The target is the Immunity protein 63 domain-containing protein from Clostridia.

Target sequence (possibly a single domain): MQRNKSNEIARDIIRTAKETFNEKINNITLFNLTDEPYKMFSIKCTIYNYFVLVFNYDRGHFGCNIVCGDDAIALPNDREWDNDCDFAAFWKNVDEQIRLRIPDKYLQAYGWL

Starting nanobody, numbered sequentially along the chain: EVQLVESGGGLVQPGGSLTLSCAASGFAVKNNPIAWYRQAPGKKRELVAGIYVFGDNKYMDSVKGRFTISRDNAKNSVYLQMNSLRAEDTAVYYCATFRIRVRGGRRGVYELWGQGTLVTVSS

Predicted starting complex, target first:
């Protein structure tokens, strides 16, 4: 049985994002939050001052997309949520995927390599 | 239909007060950030105040202590109380939020804006 409310899940995912990315994540904005009829929410953020990401949670499925104008590029990191979900591991995977899409010269110039 | 509708603008003397309203339809204000922006003629649009799902309300420096953003969940509306109005507060005021756009099975983000309400502060 799903017992956590969407705001509790959202707080957990935001907290672990901040722990994973530290200063590399900013402009974190929660939106589209609801428990009815389904648990859903979205989080918009900026990562490495390079990409805008949207995290989406929908009825136990979640993942990240890179925002490109009014379109999105899916990252291959979709997961099923449960009470034991390791959000830190999820964000570590997101970080790996994001770094593959940022030039090493850029990361080096900002001291993130 | 998903929309934001501003109201409450008007002509007011310096030192006066106005309350702007931002009525939302198609989504709940308690679950989404709502921000007020303003744009004066010939100037860039600027963030005035924001109310968020988590965290403190935010204000631009020049309006701190004079403007208050608040939310009424029962009326599904956000308000901007503007006190001690000055000539430089003259602008069209907009409320705005972010929404999810579903396109080809992907979830992107778009900005939803109201039509604007004119505030004129003139002696």

None of these binders has been made or assayed; all structures and outcomes are computed predictions.

## Mutant 1

R101G/V109E changes two binder residues in CDR3: Arg101, which lies against target Asp70, and Val109, which rests on target Phe31 and Val54. Predicted affinity falls sharply, and no reliable complex emerges. A carboxylate probably suits that hydrophobic patch poorly, while glycine gives up a positive charge beside an acid.

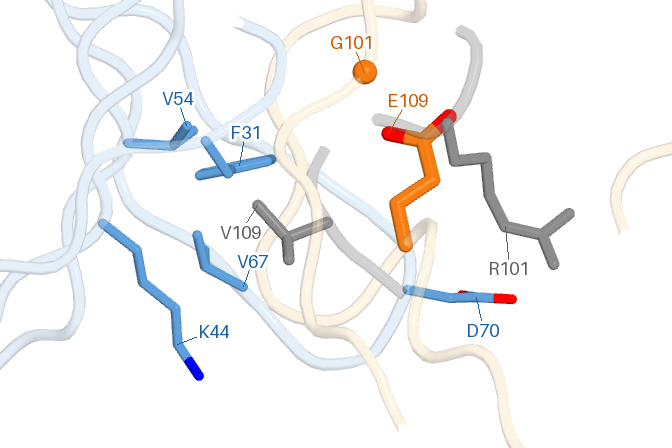
R101G/V109E overlaid on the parent pose near target Phe31, Val54 and Asp70, with old side chains gray, new ones orange and target residues blue. Only one of the repeated predictions is pictured each time, with dashes for its possible hydrogen bonds; some don't hold up in repeat predictions, and the text doesn't count them.

## Mutant 2

In N32L/P33E/F98V/R107K, the binder's Asn32 starts out hydrogen-bonded to the backbone of target Asn32. Its Pro33 and Phe98 both touch target Phe31, and its Arg107 forms a salt bridge with target Asp58. The mutant ranks lower. Its placement is uncertain, and no single substitution can be blamed.

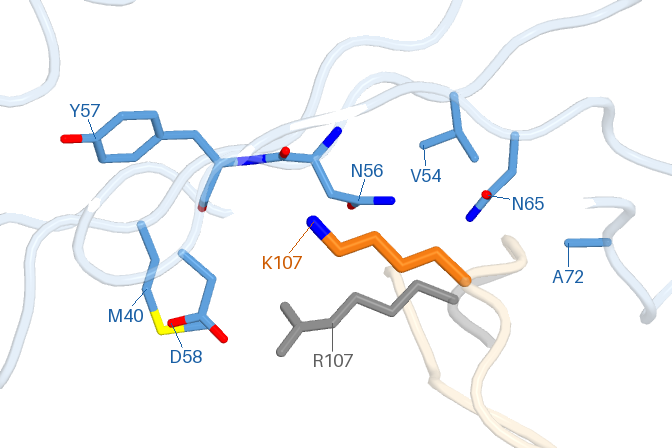
R107K superimposed on the parent pose near target Asn56, Asp58 and Asn65.

## Mutant 3

F54W/R107N replaces binder Phe54, which touches target Ala10, Arg11, Ile14 and Leu30, along with the arginine that reaches target Asn56, Asp58 and Asn65. The modelled interaction gets much weaker, leaving no dependable structure. Tryptophan may be too bulky, or asparagine too short.

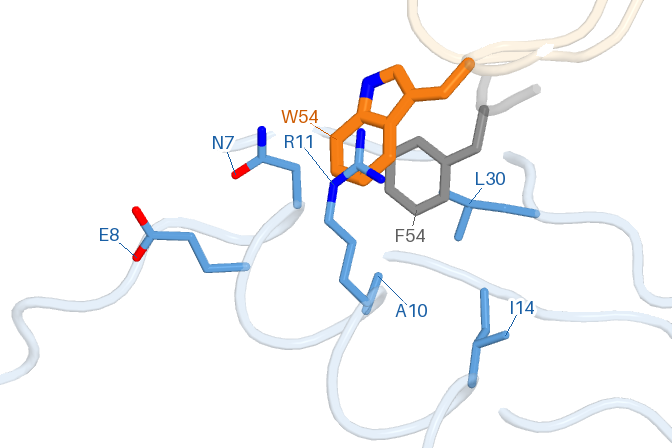
F54W in the parent pose, beside target Arg11, Ile14 and Leu30.

## Mutant 4

R106Y/G108M alters binder Arg106, which pairs with target Asp71 and bonds to the backbone of target Ala72, and binder Gly108, which grazes that alanine. By the model, this mutant is far less likely to bind. Its geometry is unresolved, but lost charge and reduced loop flexibility are plausible causes.

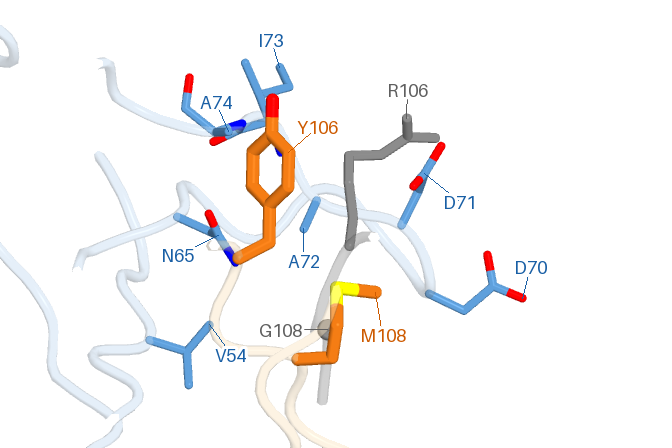
R106Y/G108M overlaid near target Asp71 and Ala72.

## Mutant 5

P33L/V109I enlarges two binder side chains: Pro33, on target Thr29 and Phe31, and Val109, on target Phe31 and Val54. It ranks far lower and cannot be placed with confidence. Leucine may crowd the target strand beside CDR1, though the pair does not isolate that effect.

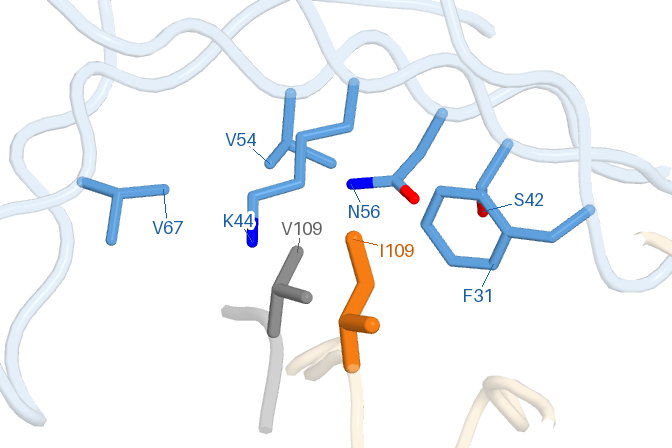
V109I with target Phe31, Val54 and Val67.

## Mutant 6

Binder Val53 leans on target Leu30, and binder Arg99 only brushes target Phe31 and Asn32. With V53G/R99K, predicted affinity falls steeply. No clear binding mode is found; since lysine keeps the charge, losing valine's hydrophobic contact seems the likelier cause.

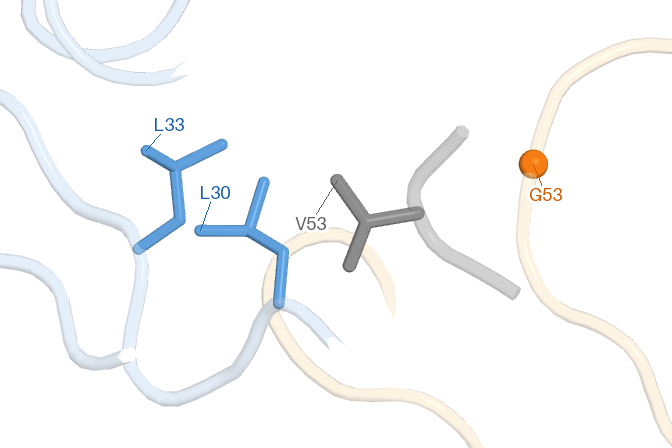
V53G set on the parent pose near target Leu30 and Leu33.

## Mutant 7

P33A/F98L trims binder Pro33, which contacts target Thr29 and Phe31, and binder Phe98, which contacts target Phe31 and Lys44. Predicted affinity rises, and this becomes the parent sequence.

Binder Ala33 forms a backbone hydrogen bond with target Leu30, plausibly using the amide hydrogen that proline lacks. Binder Leu98 keeps both partners and adds target Thr29, perhaps fitting more easily than a rigid ring. Elsewhere in the binder, Arg103 gains a salt bridge to target Asp71, while Arg106 loses its packing against target Ala72 and Arg107 its backbone bond to target Asn65.

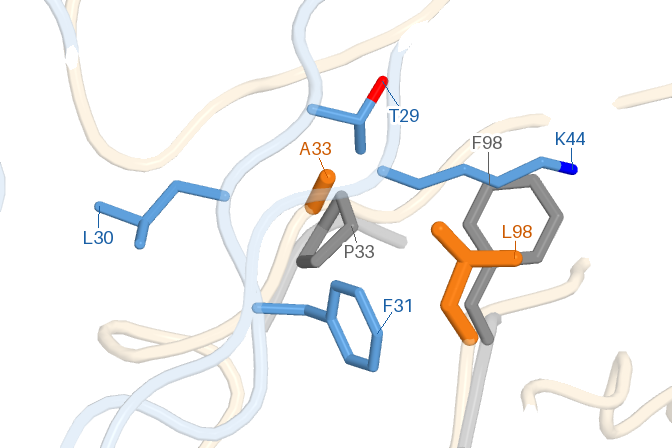
P33A/F98L with target Thr29, Leu30, Phe31 and Lys44.

## Mutant 8

F54L/V109I shrinks the binder residue lying between the target's helix (Asn7, Ala10, Arg11, Ile14) and Leu30, and extends the one on target Phe31 and Val54. The modelled interaction gets stronger, so both substitutions carry forward.

Binder Leu54 touches only target Arg11 and Leu30, while binder Ile109 adds target Lys44 and Val67. Fuller coverage of the strands may help, but other contacts shift too: the two lost in mutant 7 return, binder Arg103 meets target Asp70, and binder Ala33 loses its backbone bond. Isoleucine's acceptance here points toward P33L as the trouble in mutant 5.

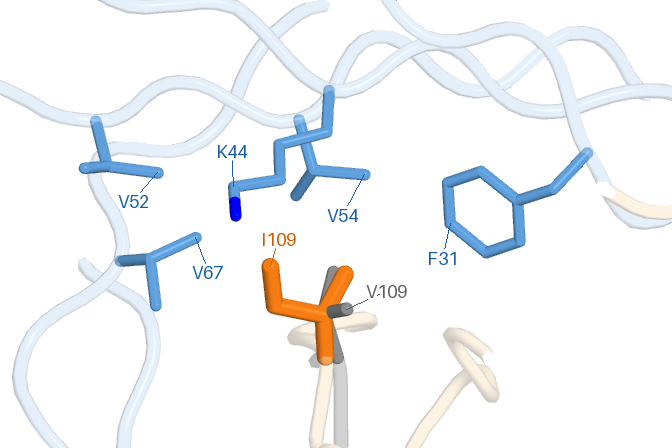
V109I among target Phe31, Lys44, Val54 and Val67.

## Mutant 9

N32R/L98W puts large side chains at binder Asn32, which bonds to the target backbone, and binder Leu98, seated among target Thr29, Phe31 and Lys44. The result ranks far below the parent sequence, without a trustworthy pose. Tryptophan could overfill the site, and arginine may miss the short-range hydrogen bond.

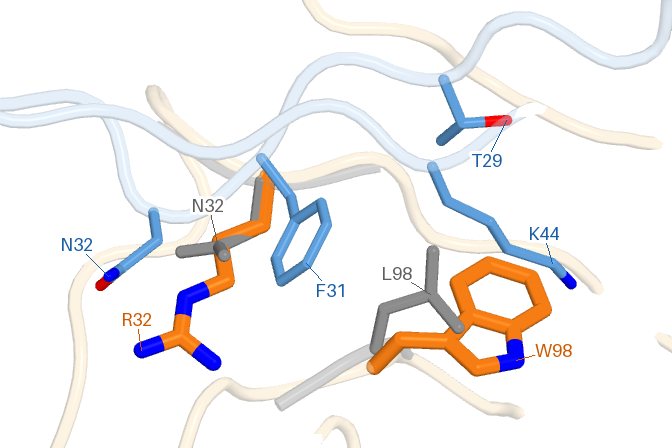
N32R/L98W overlaid near target Phe31, Asn32 and Lys44.

## Mutant 10

I34M/L98E combines a substitution at binder Ile34, which has no consistent target contact, with an acid replacing the leucine on target Phe31. The model finds binding much less likely and settles on no arrangement. Despite nearby target Lys44, this spot appears to prefer a nonpolar residue, although methionine could also disturb the nanobody's core.

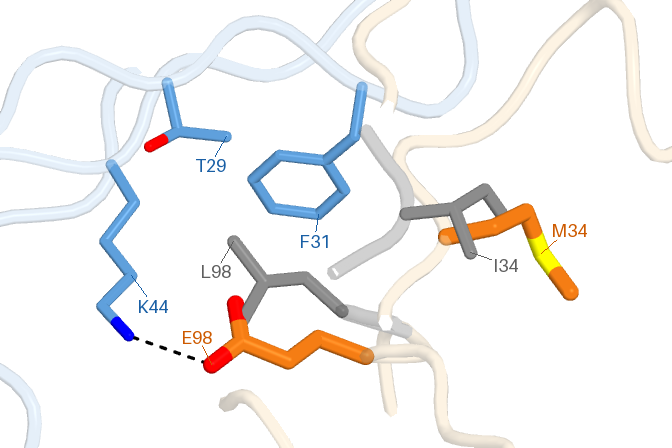
I34M/L98E with target Thr29, Phe31 and Lys44.

## Mutant 11

A33P/N57I/I100N/I109V includes two reversions. In the binder, Ala33 only skims target residues 29 to 31, Asn57 makes no lasting contact, Ile100 touches target Phe31 and Ser42, and Ile109 covers target Phe31, Lys44, Val54 and Val67. The mutant ranks higher and becomes the parent sequence.

Binder Asn100 stays on target Phe31 and adds hydrogen bonds to target Asn32 and Ser42, suggesting that an amide suits the polar rim of this patch. Proline again rests on target Thr29 and Phe31, valine keeps all four partners, and binder Ile57 remains off the interface. Binder Val53 gains target Leu33, though binder Asn31 loses one hydrogen bond to it. Binder Arg107 gains a backbone bond to target Asn56 and leaves target Asp58 and the like-charged Arg59. No substitution can take sole credit.

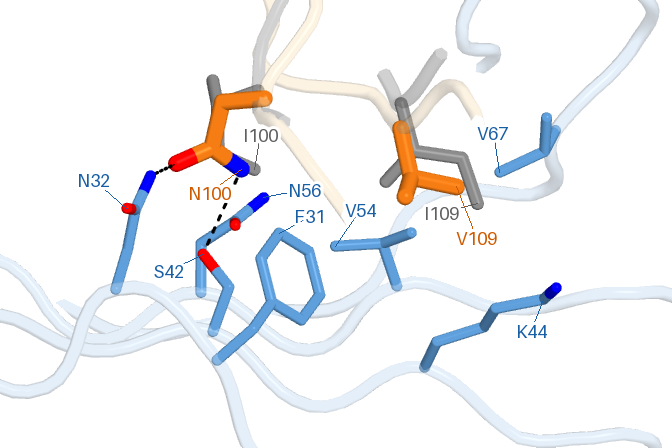
I100N/I109V with target Phe31, Asn32, Ser42 and Val54.

## Mutant 12

N32W/N100F swaps aromatic rings for two binder asparagines that hydrogen-bond to target Asn32, the second also to target Ser42. Predicted affinity falls a long way, and the pose is indeterminate. Bulky rings probably cannot reproduce those compact polar contacts.

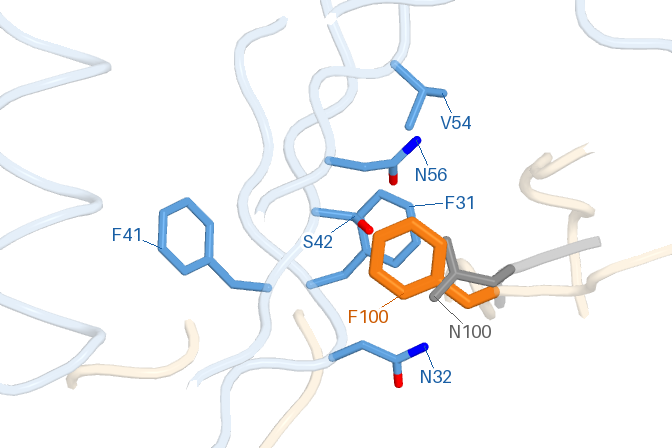
N100F placed on the parent pose near target Phe31, Asn32 and Ser42.

## Mutant 13

V53E/R103S/R106D/R107W replaces the valine on target Leu30 and Leu33, plus three arginines that respectively meet target Asp70, Ala72 and Ala74, and Asn56 and Asn65. The modelled interaction weakens greatly, with no convincing complex. A less positive CDR3 likely complements the target's acidic loop poorly, and glutamate is an awkward neighbour for leucines.

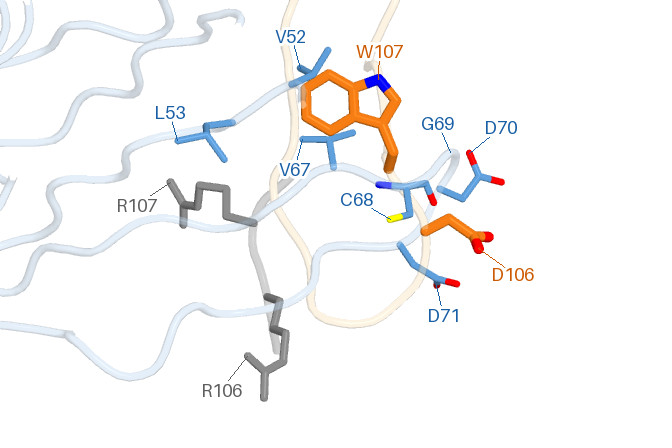
R106D/R107W overlaid near target Val67, Asp70 and Asp71.

## Mutant 14

N32Y/L54I/R101V/R103N changes the asparagine bonded to the target backbone, the leucine on target Arg11 and Leu30, and both arginines paired with target Asp70. It ranks much lower and yields no credible placement. Losing two salt bridges is a reasonable explanation, though the other substitutions may contribute.

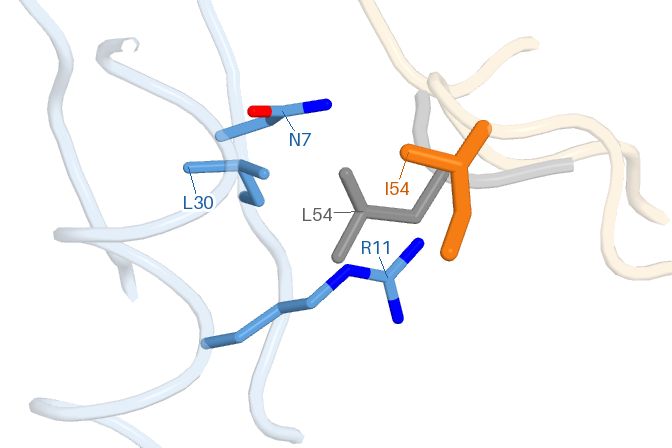
L54I in the parent pose, beside target Asn7, Arg11 and Leu30.

## Mutant 15

L98E/N100F alters two binder residues on target Phe31, making the nonpolar one charged and the hydrogen-bonding one aromatic. Binding becomes far less likely by the model, which offers no firm structure. As with mutants 10 and 12, the site seems to favor the parent's division of nonpolar and polar groups.

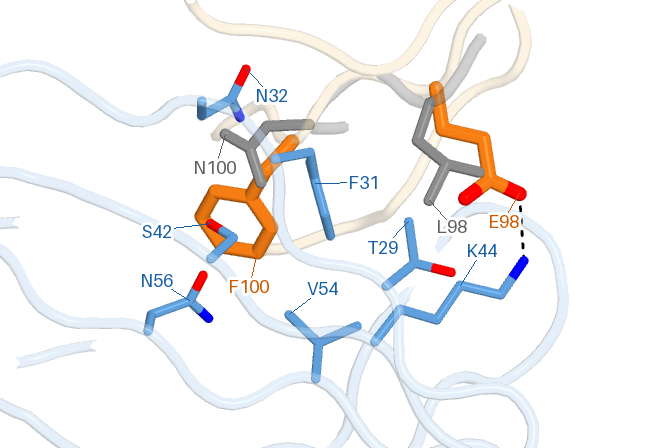
L98E/N100F with target Phe31, Asn32, Ser42 and Lys44.

## Mutant 16

N31G/L54E/R107Q/V109M spans all three binder loops. Binder Asn31 pairs its backbone with target Asn32 and Leu33; the other three contact target Leu30, Asn56 and Phe31 respectively, among others. There is a large fall in predicted affinity. Without a reliable pose the cause stays open, though glycine might loosen the backbone pairing.

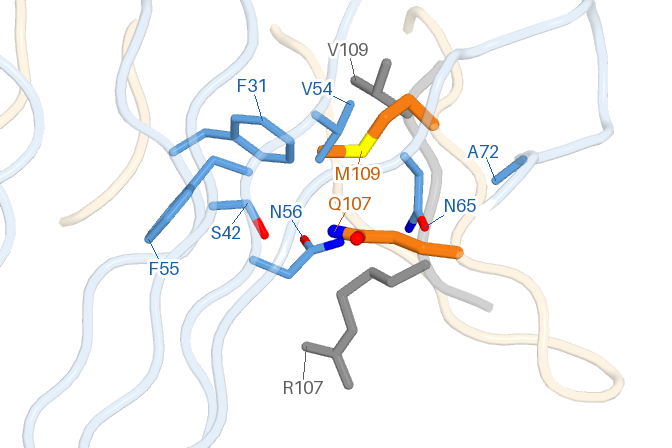
R107Q/V109M superimposed near target Phe31, Val54, Asn56 and Asn65.

## Mutant 17

R107L/V109I replaces the arginine that makes backbone bonds with target Asn56 and Asn65, and the valine on the patch around target Phe31. The mutant ranks far lower. Binder Leu107 still touches target Asn56 but loses both bonds, and binder Asn100 loses its bond to target Asn32. Isoleucine keeps valine's partners and is tolerated in mutant 8, so R107L is the stronger suspect.

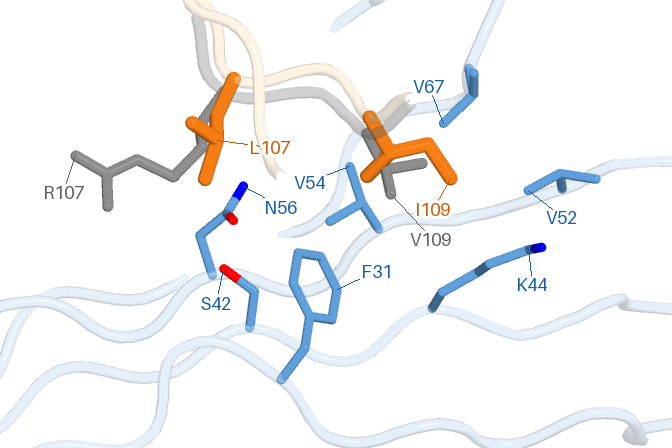
R107L/V109I with target Phe31, Val54, Asn56 and Val67.

## Mutant 18

P33H/R107K exchanges the proline on target Thr29 and Phe31 and the arginine at target Asn56 and Asn65. The modelled interaction gets weaker. Lysine preserves the arginine's contacts, whereas histidine retains only target Thr29, so lost packing against target Phe31 may explain the decline.

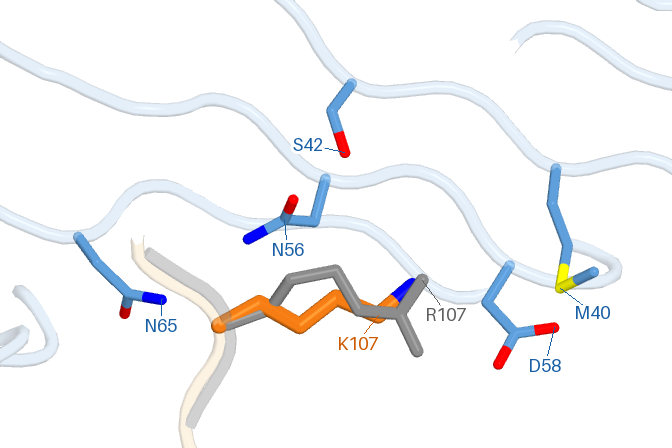
R107K with target Asn56, Asp58 and Asn65.

## Mutant 19

Y52D/N100D introduces acids at binder Tyr52, which lies on target Thr29, and binder Asn100, which bonds to target Asn32 and Ser42. Predicted affinity falls heavily, and no well-defined complex results. Aspartate lacks both tyrosine's broad surface and asparagine's hydrogen-bond donor, and either loss could matter.

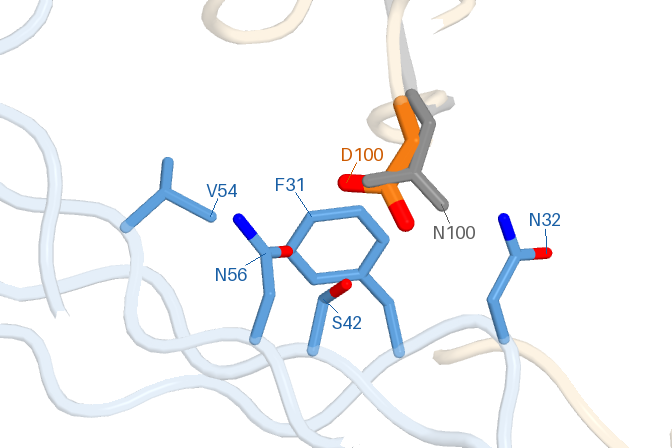
N100D overlaid near target Phe31, Asn32 and Ser42.

## What the predictions favor

The best design is mutant 11, which differs from the start by F54L/N57I/F98L/I100N: EVQLVESGGGLVQPGGSLTLSCAASGFAVKNNPIAWYRQAPGKKRELVAGIYVLGDIKYMDSVKGRFTISRDNAKNSVYLQMNSLRAEDTAVYYCATLRNRVRGGRRGVYELWGQGTLVTVSS

It ranks far above the starting nanobody, and its interface is predicted with moderate confidence.

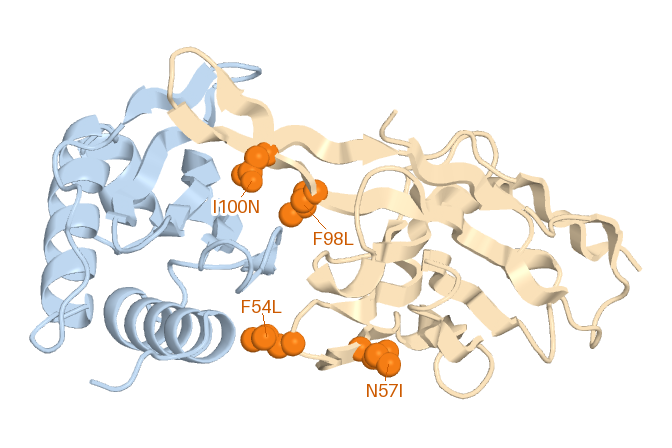
The final complex, with the target pale blue, the binder pale orange and side chains that differ from the start as orange spheres.

The predictions favor modest hydrophobic side chains around target Phe31: proline or alanine at binder position 33, leucine at 98, and valine or isoleucine at 109. At the rim, they favor a neutral amide at binder position 100 for target Asn32 and Ser42, with binder Asn31 and Asn32 holding the target backbone. Binder Val53 and Leu54 cover target Leu30, and binder Tyr52 covers target Thr29.

They also favor a positive CDR3. Binder Arg101 and Arg103 pair with target Asp70, binder Arg106 lies on target Ala72 and Ala74, and binder Arg107 anchors the loop at target Asn56 and Asn65. One binder acid, Glu111, pairs with target Lys44.

Mutants rank lower when they put acids on the hydrophobic contacts, add bulk at binder positions 32, 33, 98 or 100, or strip the CDR3 arginines. Every mutant carries several substitutions, so these preferences for individual positions remain inferences.